# Substitutions in a minibinder against SecB

The target was the preprotein translocase subunit SecB from Spirochaetales.

Target sequence: MILKEFLSEVNINSVTIPEYCYYFDQTKFESGASLYYQFFVDEKKVSFKQKGGKIDIKIPYFFSASTKEGVKSRKNKEEIFFSLDIIYNLIITLEKEIEIEEDLKKAFIERIAPRILHPYFRQSVAESLQKAGLPQLNLPLFENLSEHLDF

Starting sequence of the 63-residue minibinder: FVVISLSFLDGGIYLYNFVIIPKEDAKELLEKVRKEAEEDPDLELLKVVVYKDEEELERRTLN

The two are predicted to dock like this:
């Protein structure tokens, strides 16, 4: 079964947030300072569970702000003064109970799920930046999405 | 200040960065970033765009 055929069976049931971790050390930020925002999706920590025609996907998203350049490494962020770690729970129902191949799971997680979750993540980041009093950034996460999709 | 959009592929993970820094510091940052990408075989620089401010970024990326 190819991705296009699989998508015709998919109904998006819900998007929820089972985990929302907000960190802000206000003492490390001063107005007028340089800001280094970074975000990514940790695809290696995605959980994909199927029970009959119901699929439960958990996808972790990460956003951070620091006052020092550290763009090449997401692991050594001692200068991070703000972070948002969110797990999105995407619940899908299938029109037919079909067993999903590993290649299809990977393709859906890498190419489709981000398109579904982008508006939720953008809103979560915007709300959290507002709460922290940090400069707003409308995340253009998918300005290149069409360049990453192979249909 | 300017806003610099930097996108990387690091060990198979897409890293999206948006940097807000003084305009006079932008050239030095970009040279450092390019050099780091050249020296690290696991780090691929995918995109570099400089916007004059957050308003230009928003205008040019909303579609």
């Amino acid at each position: 079964m190819i991705l296009k055929e699989f998508l015709s069976e998919v109904n998006i049931n819900s998007v929820t947030i089972p985990e929302y971790c907000y960190y802000f050390d206000q003492t490390k930020f001063e107005s007028g300072a340089s800001l280094y925002y970074q975000f990514f999706v940790d695809e290696k920590k995605v959980s994909f569970k199927q029970k009959g025609g119901k699929i439960d996907i958990k996808i972790p998203y990460f956003f951070s702000a620091s006052t020092k350049e550290g763009v090449k490494s997401r692991k050594n962020k001692e200068e991070i003064f703000f972070s948002l770690d969110i797990i999105y729970n995407l619940i899908i129902t299938l029109e037919k109970e079909i067993e999903i191949e590993e290649d299809l799971k990977k393709a859906f997680i890498e190419r489709i799920a981000p398109r579904i979750l982008h508006p939720y993540f953008r809103q979560s980041v915007a709300e959290s930046l507002q709460k922290a009093g940090l400069p707003q950034l409308n995340l253009p996460l998918f300005e290149n999405l069409s360049e990453h999709l192979d249909f | 200040f300017v806003v610099i959009s930097l996108s990387f592929l690091d060990g198979g993970i897409y890293l999206y960065n948006f940097v807000i820094i003084p305009k006079e510091d932008a050239k030095e940052l970009l040279e450092k970033v390019r050099k780091e990408a050249e020296e690290d075989p696991d780090l691929e620089l995918l995109k570099v765009v400089v916007y004059k401010d957050e308003e230009e970024l928003e205008r040019r990326t909303l579609n």

All structures and effects on binding described here were computed, and none was measured.

## L29P

Leu29, in the binder's first helix, rested against the target's Glu69. The candidate with proline here scored below the starting design. Pro29 kept no stable contact with the target, and the binder shifted position, losing the hydrogen bond from its Glu58 to the target's Asn138. Proline probably distorted the helix, since it cannot donate a backbone hydrogen bond.

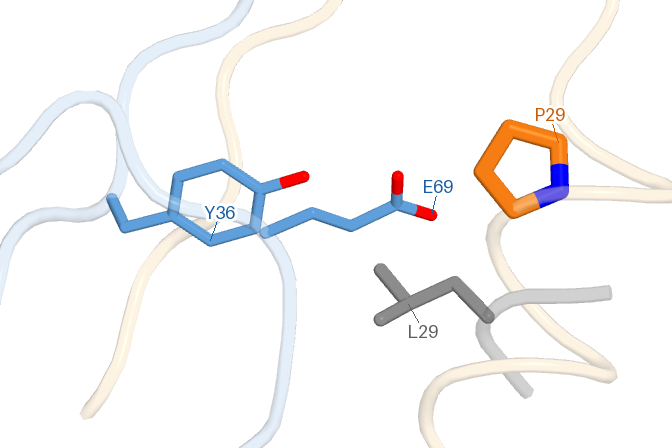
L29P with target residues Tyr36 and Glu69, showing the old side chain in gray, the new one in orange and the target's residues in blue. Only one of the repeated predictions is pictured each time, with dashes for its possible hydrogen bonds; some don't hold up in repeat predictions, and the text doesn't count them.

## F18H

Phe18, in the binder's second strand, formed a backbone hydrogen bond with the target's Tyr37 and lay against its Phe39, Leu137 and Pro140. Histidine scored below the starting design. His18 kept the backbone bond and touched Tyr37 and Leu137, but lost Phe39 and Pro140. A smaller, more polar ring probably suited this hydrophobic patch less well.

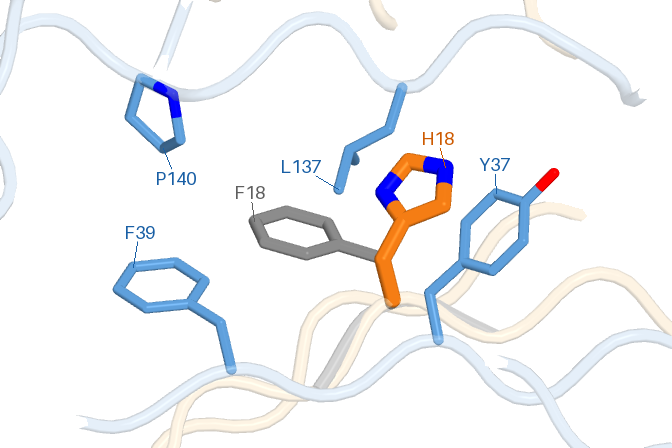
F18H with target residues Tyr37, Phe39, Leu137 and Pro140.

## I20M

Further along that strand, Ile20 paired with the backbone of the target's Leu35 and contacted its Tyr37. Substituting methionine left the score about unchanged, and isoleucine was retained. Met20 added side-chain contacts with the target's Leu35 and Pro135, but contacts made by both binder helices were lost, possibly offsetting the gain.

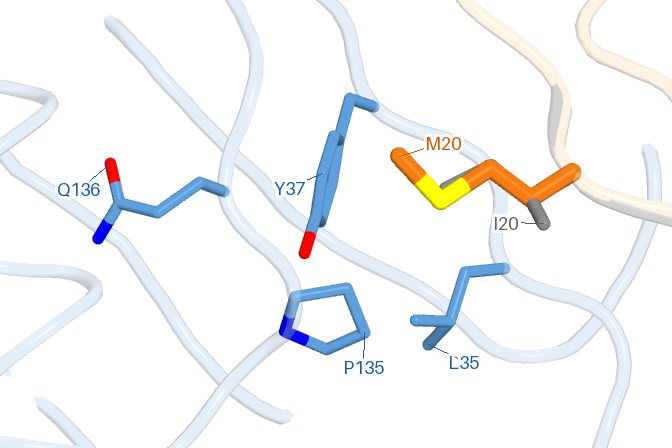
I20M beside the target's Leu35, Tyr37, Pro135 and Gln136.

## T61P

Thr61, in the binder's second helix, touched the target's Pro140. A candidate with proline here scored about level with the starting design and was not carried forward. Pro61 had no lasting target contact, suggesting that the threonine contributed little in this design. Its position near the chain's end may also have limited any backbone disturbance.

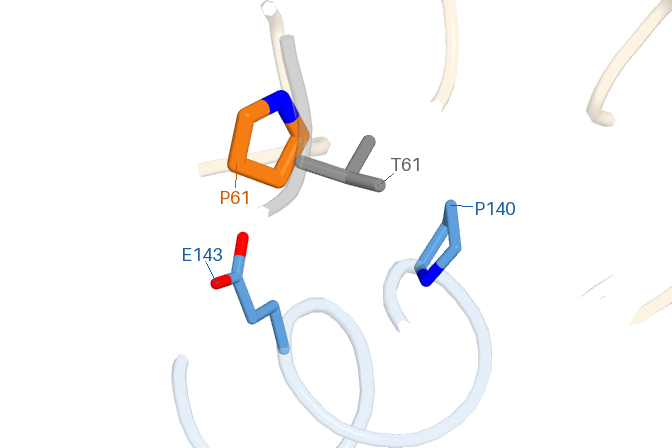
T61P with the target's Pro140 and Glu143.

## Y16P

The binder's Tyr16, in the second strand, met the target's Phe39 through both packing and a backbone hydrogen bond. With proline in its place, the candidate scored below the starting design. Both kinds of contact persisted, so they did not explain the result. Proline's constrained backbone and missing amide hydrogen may have strained the strand, and losing the aromatic ring may also have mattered.

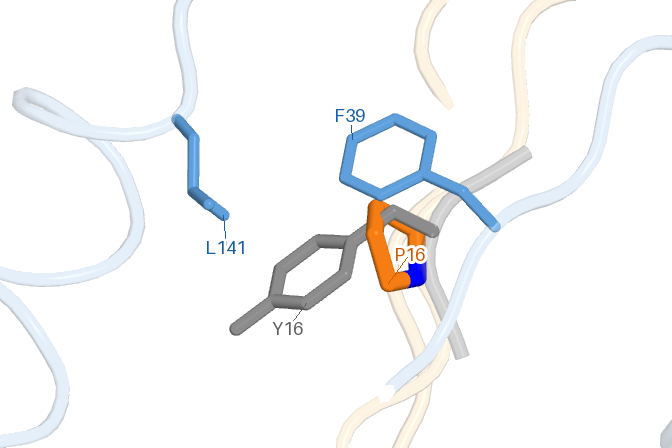
Y16P alongside target residues Phe39 and Leu141.

## N17S

The neighboring binder residue, Asn17, lay against the target's Gln38 and hydrogen-bonded to it. Serine scored about the same as the starting design, so asparagine stayed. Ser17 gave up the packing but preserved a hydrogen bond to Gln38, which suggested that the polar interaction was the more useful one.

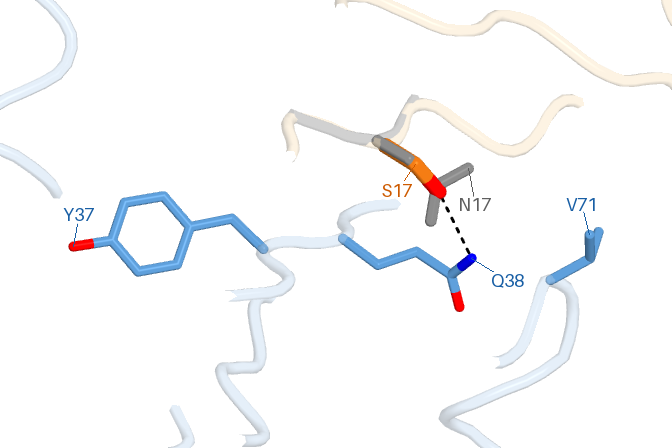
N17S with target residues Tyr37, Gln38 and Val71.

## L6K

Leu6, in the binder's first strand, only grazed the target's Val71. The lysine candidate scored far below the starting design. Its placement on the target was too uncertain for new contacts to be assigned. Leu6 may have served mainly to support the binder's hydrophobic core, where burying a charge would be costly.

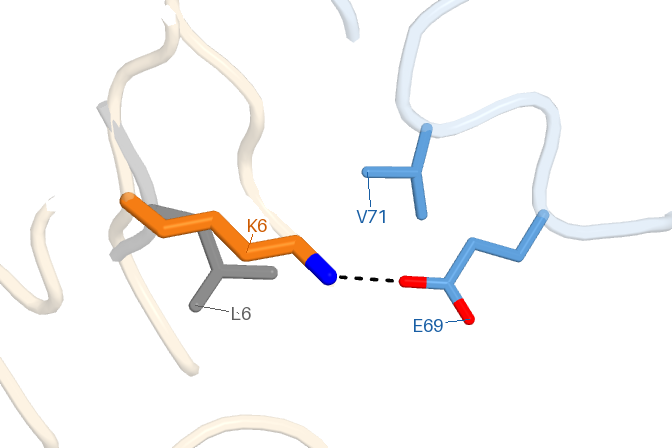
L6K with the target's Glu69 and Val71.

## T61M

The binder's Thr61, which touched the target's Pro140, was next replaced by methionine. The score stayed close to that of the starting design, and threonine was kept. Met61 lay against the target's Pro140 and Asn144, and its backbone hydrogen-bonded to Asn144. These added contacts brought no evident benefit, perhaps because ordering a long, flexible side chain has its own cost.

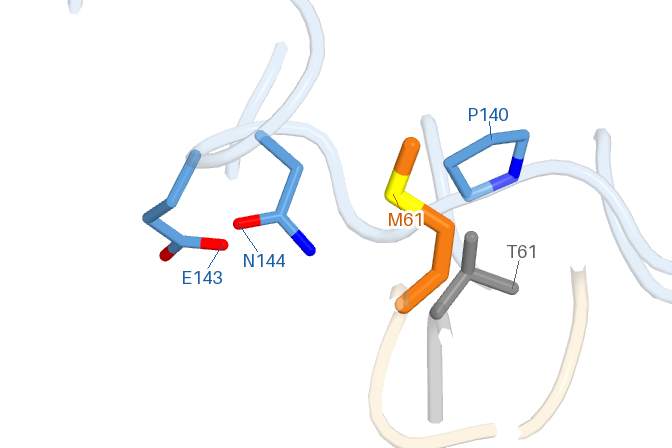
T61M with target residues Pro140, Glu143 and Asn144.

## I21M

Ile21, in the binder's second strand, contacted the target's Ser34 and Tyr36. Methionine scored above the starting design, making this candidate the best design so far. Met21 only brushed those residues, while elsewhere the binder's Leu62 gained contact with the target's Pro140. The local contacts did not explain the improvement, although a flexible, unbranched side chain may have let the interface settle differently.

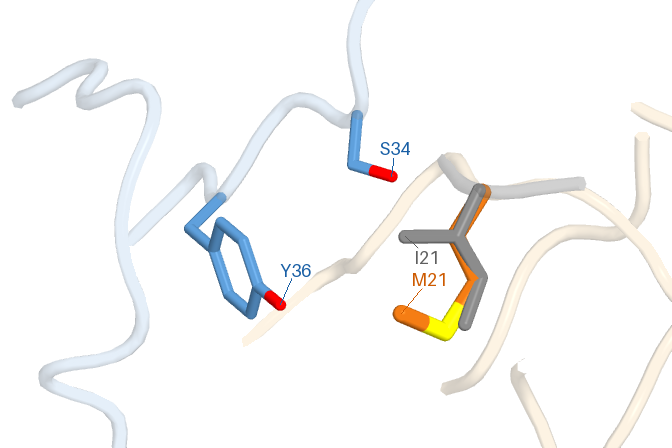
I21M beside the target's Ser34 and Tyr36.

## E54S

Glu54, in the binder's second helix, made only glancing contact with the target's Gln136 and Asn138. Serine put the candidate below the best design so far. Ser54 formed a hydrogen bond to Asn138, but the binder's Glu58 lost its own bond to that residue, and its Thr61 no longer rested on the target's Pro140. The new bond may have come at the expense of a better-seated helix.

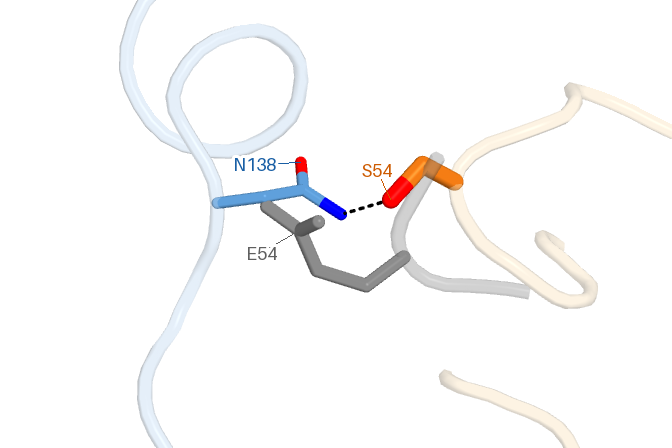
E54S with the target's Asn138, with the previous binder superimposed on the new pose.

## K32R

From the binder's first helix, Lys32 lay against the target's Glu69 and formed a salt bridge with it. Arginine scored on a par with the best design so far and was not adopted. Arg32 preserved both interactions, suggesting that either positive side chain could serve this acidic partner.

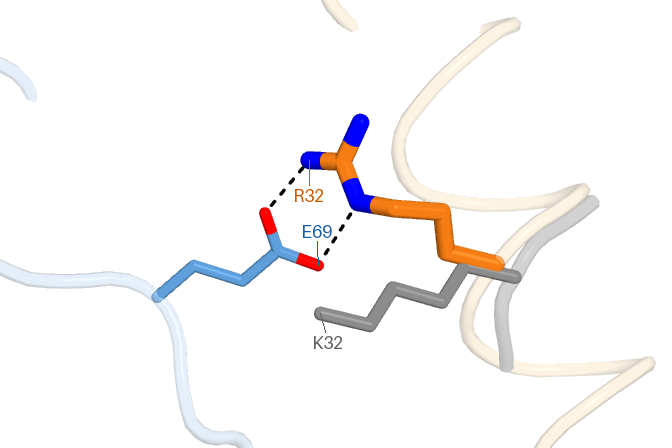
K32R with the target's Glu69.

## F18W

Tryptophan replaced the binder's Phe18, which paired with the backbone of the target's Tyr37 and contacted its Phe39, Leu137 and Pro140. This candidate scored below the best design so far. Trp18 retained the backbone bond and touched the target's Tyr37, Leu137 and Leu141 but, like histidine, lost Phe39 and Pro140. With both a smaller and a larger ring scoring lower, the patch appeared to prefer phenylalanine's size and wholly nonpolar ring.

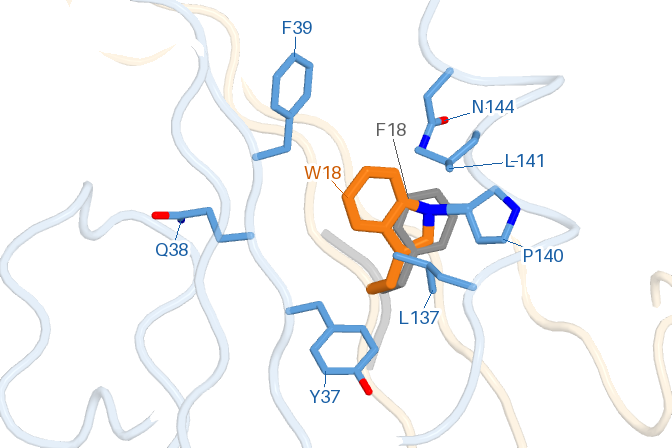
F18W among target residues including Tyr37, Phe39, Leu137, Pro140 and Leu141.

## F1R

Phe1, at the binder's amino terminus, rested on the target's Gly32. Arginine made little difference to the score, so phenylalanine remained. Arg1 still touched Gly32 and added hydrogen bonds to the target backbone at Gly32 and Ala33. At a chain end, such bonds may have done little more than replace bonds to water.

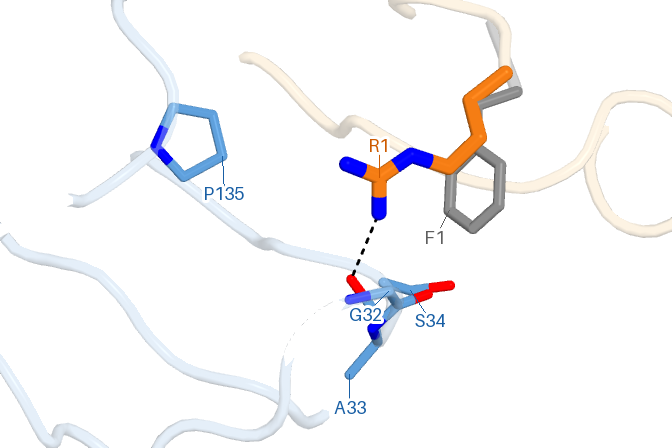
F1R with target residues Gly32, Ala33, Ser34 and Pro135.

## I13P

Ile13, early in the binder's second strand, lay against the target's Phe40. With proline here, the score fell far below that of the best design so far. Pro13 touched the target's Phe40 and Arg74, but more distant contacts disappeared: the binder's Leu46 left the target's His148, and its Lys47 and Thr61 lost hydrogen bonds to the target backbone at Asn144 and Leu141, respectively. Proline probably distorted the strand, with effects that spread across the interface.

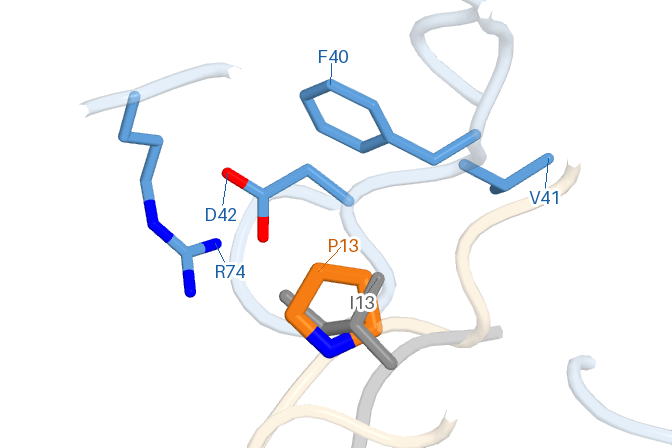
I13P with target residues Phe40, Val41, Asp42 and Arg74.

## T61I

In the best design so far, the binder's Thr61 contacted the target's Pro140 and Asn144, and its backbone hydrogen-bonded to the target's Leu141 and Asn144. The isoleucine candidate scored below that design. Ile61 lay against the target's Leu139 and Pro140 but made neither hydrogen bond. Losing these bonds probably accounted for the drop. Thr61 had not made them in the starting design, which may explain why proline and methionine were tolerated there.

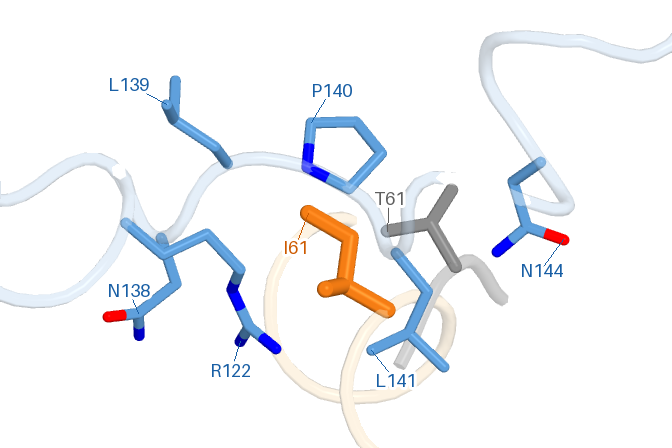
T61I among target residues including Leu139, Pro140, Leu141 and Asn144.

## L62N

Leu62, in the binder's carboxy-terminal tail, touched the target's Asn138, Pro140 and Leu141. Asparagine scored above the best design so far and was carried forward with I21M. Asn62 exchanged that packing for a hydrogen bond to the target's Arg122, and the binder's Leu57 gained contact with the target's Leu137. A small amide able to accept a bond from arginine apparently suited this site better than a hydrophobic side chain.

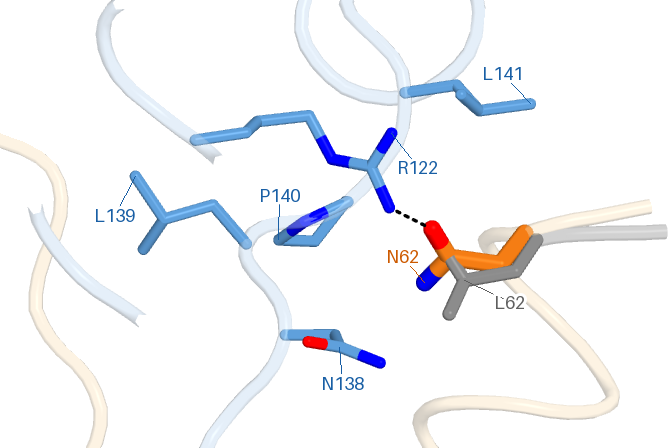
L62N with target residues Arg122, Asn138, Leu139, Pro140 and Leu141.

## L43Q

Leu43, in the binder's third strand, rested against the target's Lys72. The glutamine candidate roughly matched the best design so far, and leucine was retained. Gln43 only skimmed Lys72, but the binder's Phe8 gained contact with that lysine and its Glu36 formed a salt bridge to it. These new partners may have compensated for the lost packing.

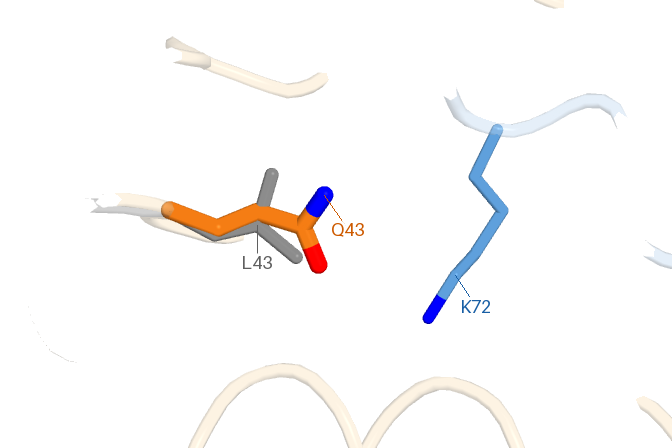
L43Q beside the target's Lys72.

## L29Y

Tyrosine was substituted for Leu29, which contacted the target's Glu69 from the binder's first helix. The candidate scored above the best design so far, and the substitution joined I21M and L62N. Tyr29 kept the contact with Glu69 and also reached the target's Tyr36, while the binder's Asp10 gained a salt bridge with the target's Lys72. Unlike proline, tyrosine probably left the helix intact while extending an aromatic surface toward the target's strand.

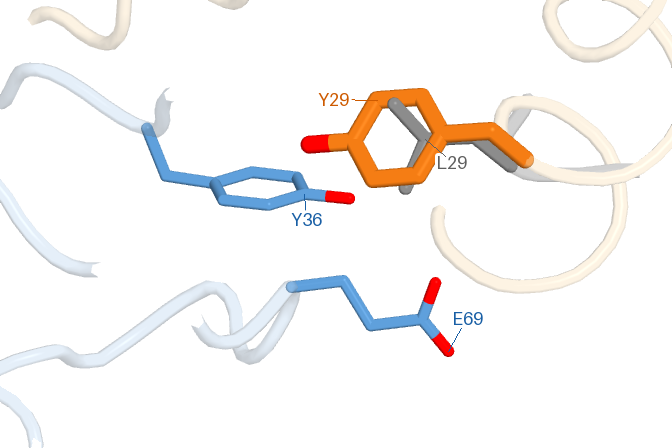
L29Y with target residues Tyr36 and Glu69.

## N62E

The binder's Asn62 hydrogen-bonded to the target's Arg122 and to the backbone of its Asn138. Changing it to glutamate gave a score below that of the best design so far. Glu62 formed a salt bridge with Arg122 but lost the bond to Asn138, although the binder's Glu54 gained one there. Asparagine, which can both donate and accept hydrogen bonds, may have fitted the two partners better than a longer, charged side chain.

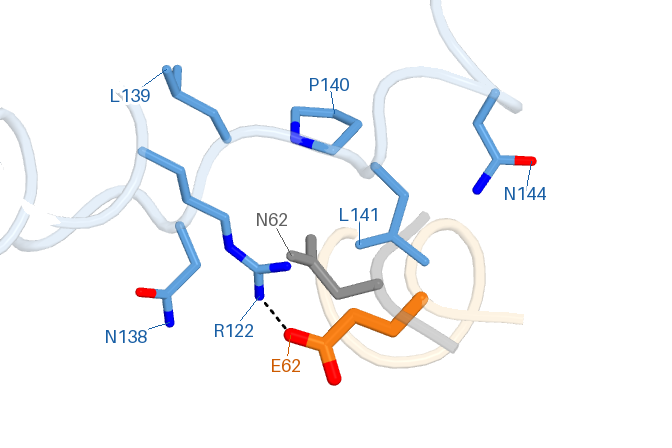
N62E among target residues including Arg122, Asn138, Pro140 and Leu141.

## The design with I21M, L29Y and L62N

The best design overall combined I21M, L29Y and L62N. It scored far above the starting design, and its interface was predicted with confidence.

Final sequence: FVVISLSFLDGGIYLYNFVIMPKEDAKEYLEKVRKEAEEDPDLELLKVVVYKDEEELERRTNN

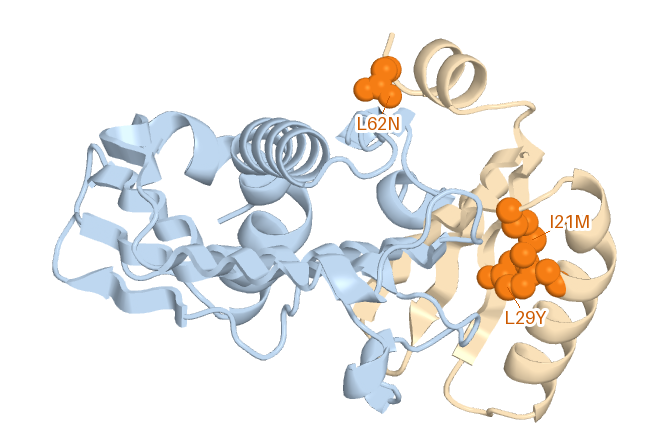
The whole final complex, with the target in pale blue, the binder in pale orange and the side chains changed by I21M, L29Y and L62N as orange spheres.

## What the predictions favored

The predictions favored a binder whose second strand paired with a target strand, through backbone bonds from binder residues Tyr16, Phe18 and Ile20 to target residues Phe39, Tyr37 and Leu35, respectively. This binder strand was largely hydrophobic, with Ile13 and Leu15 against the target's Phe40, and Val19 and Met21 against its Tyr36. Phenylalanine was preferred at binder position 18 and methionine at 21. Position 20 accepted isoleucine or methionine, and position 17 accepted either small polar partner for the target's Gln38.

Around that strand, the predictions favored tyrosine at binder position 29, spanning the target's Tyr36 and Glu69, while lysine or arginine served equally at 32. Near the binder's carboxy terminus, they favored threonine at 61, with its backbone bonded to the target's Leu141 and Asn144, and a neutral amide at 62 for the target's Arg122 and Asn138.

The binder substitutions predicted to weaken binding were proline at 13, 16 or 29, lysine at 6, histidine or tryptophan at 18, serine at 54, isoleucine at 61, and glutamate in place of Asn62. Added contacts alone did not reliably help, particularly when existing ones were lost in exchange.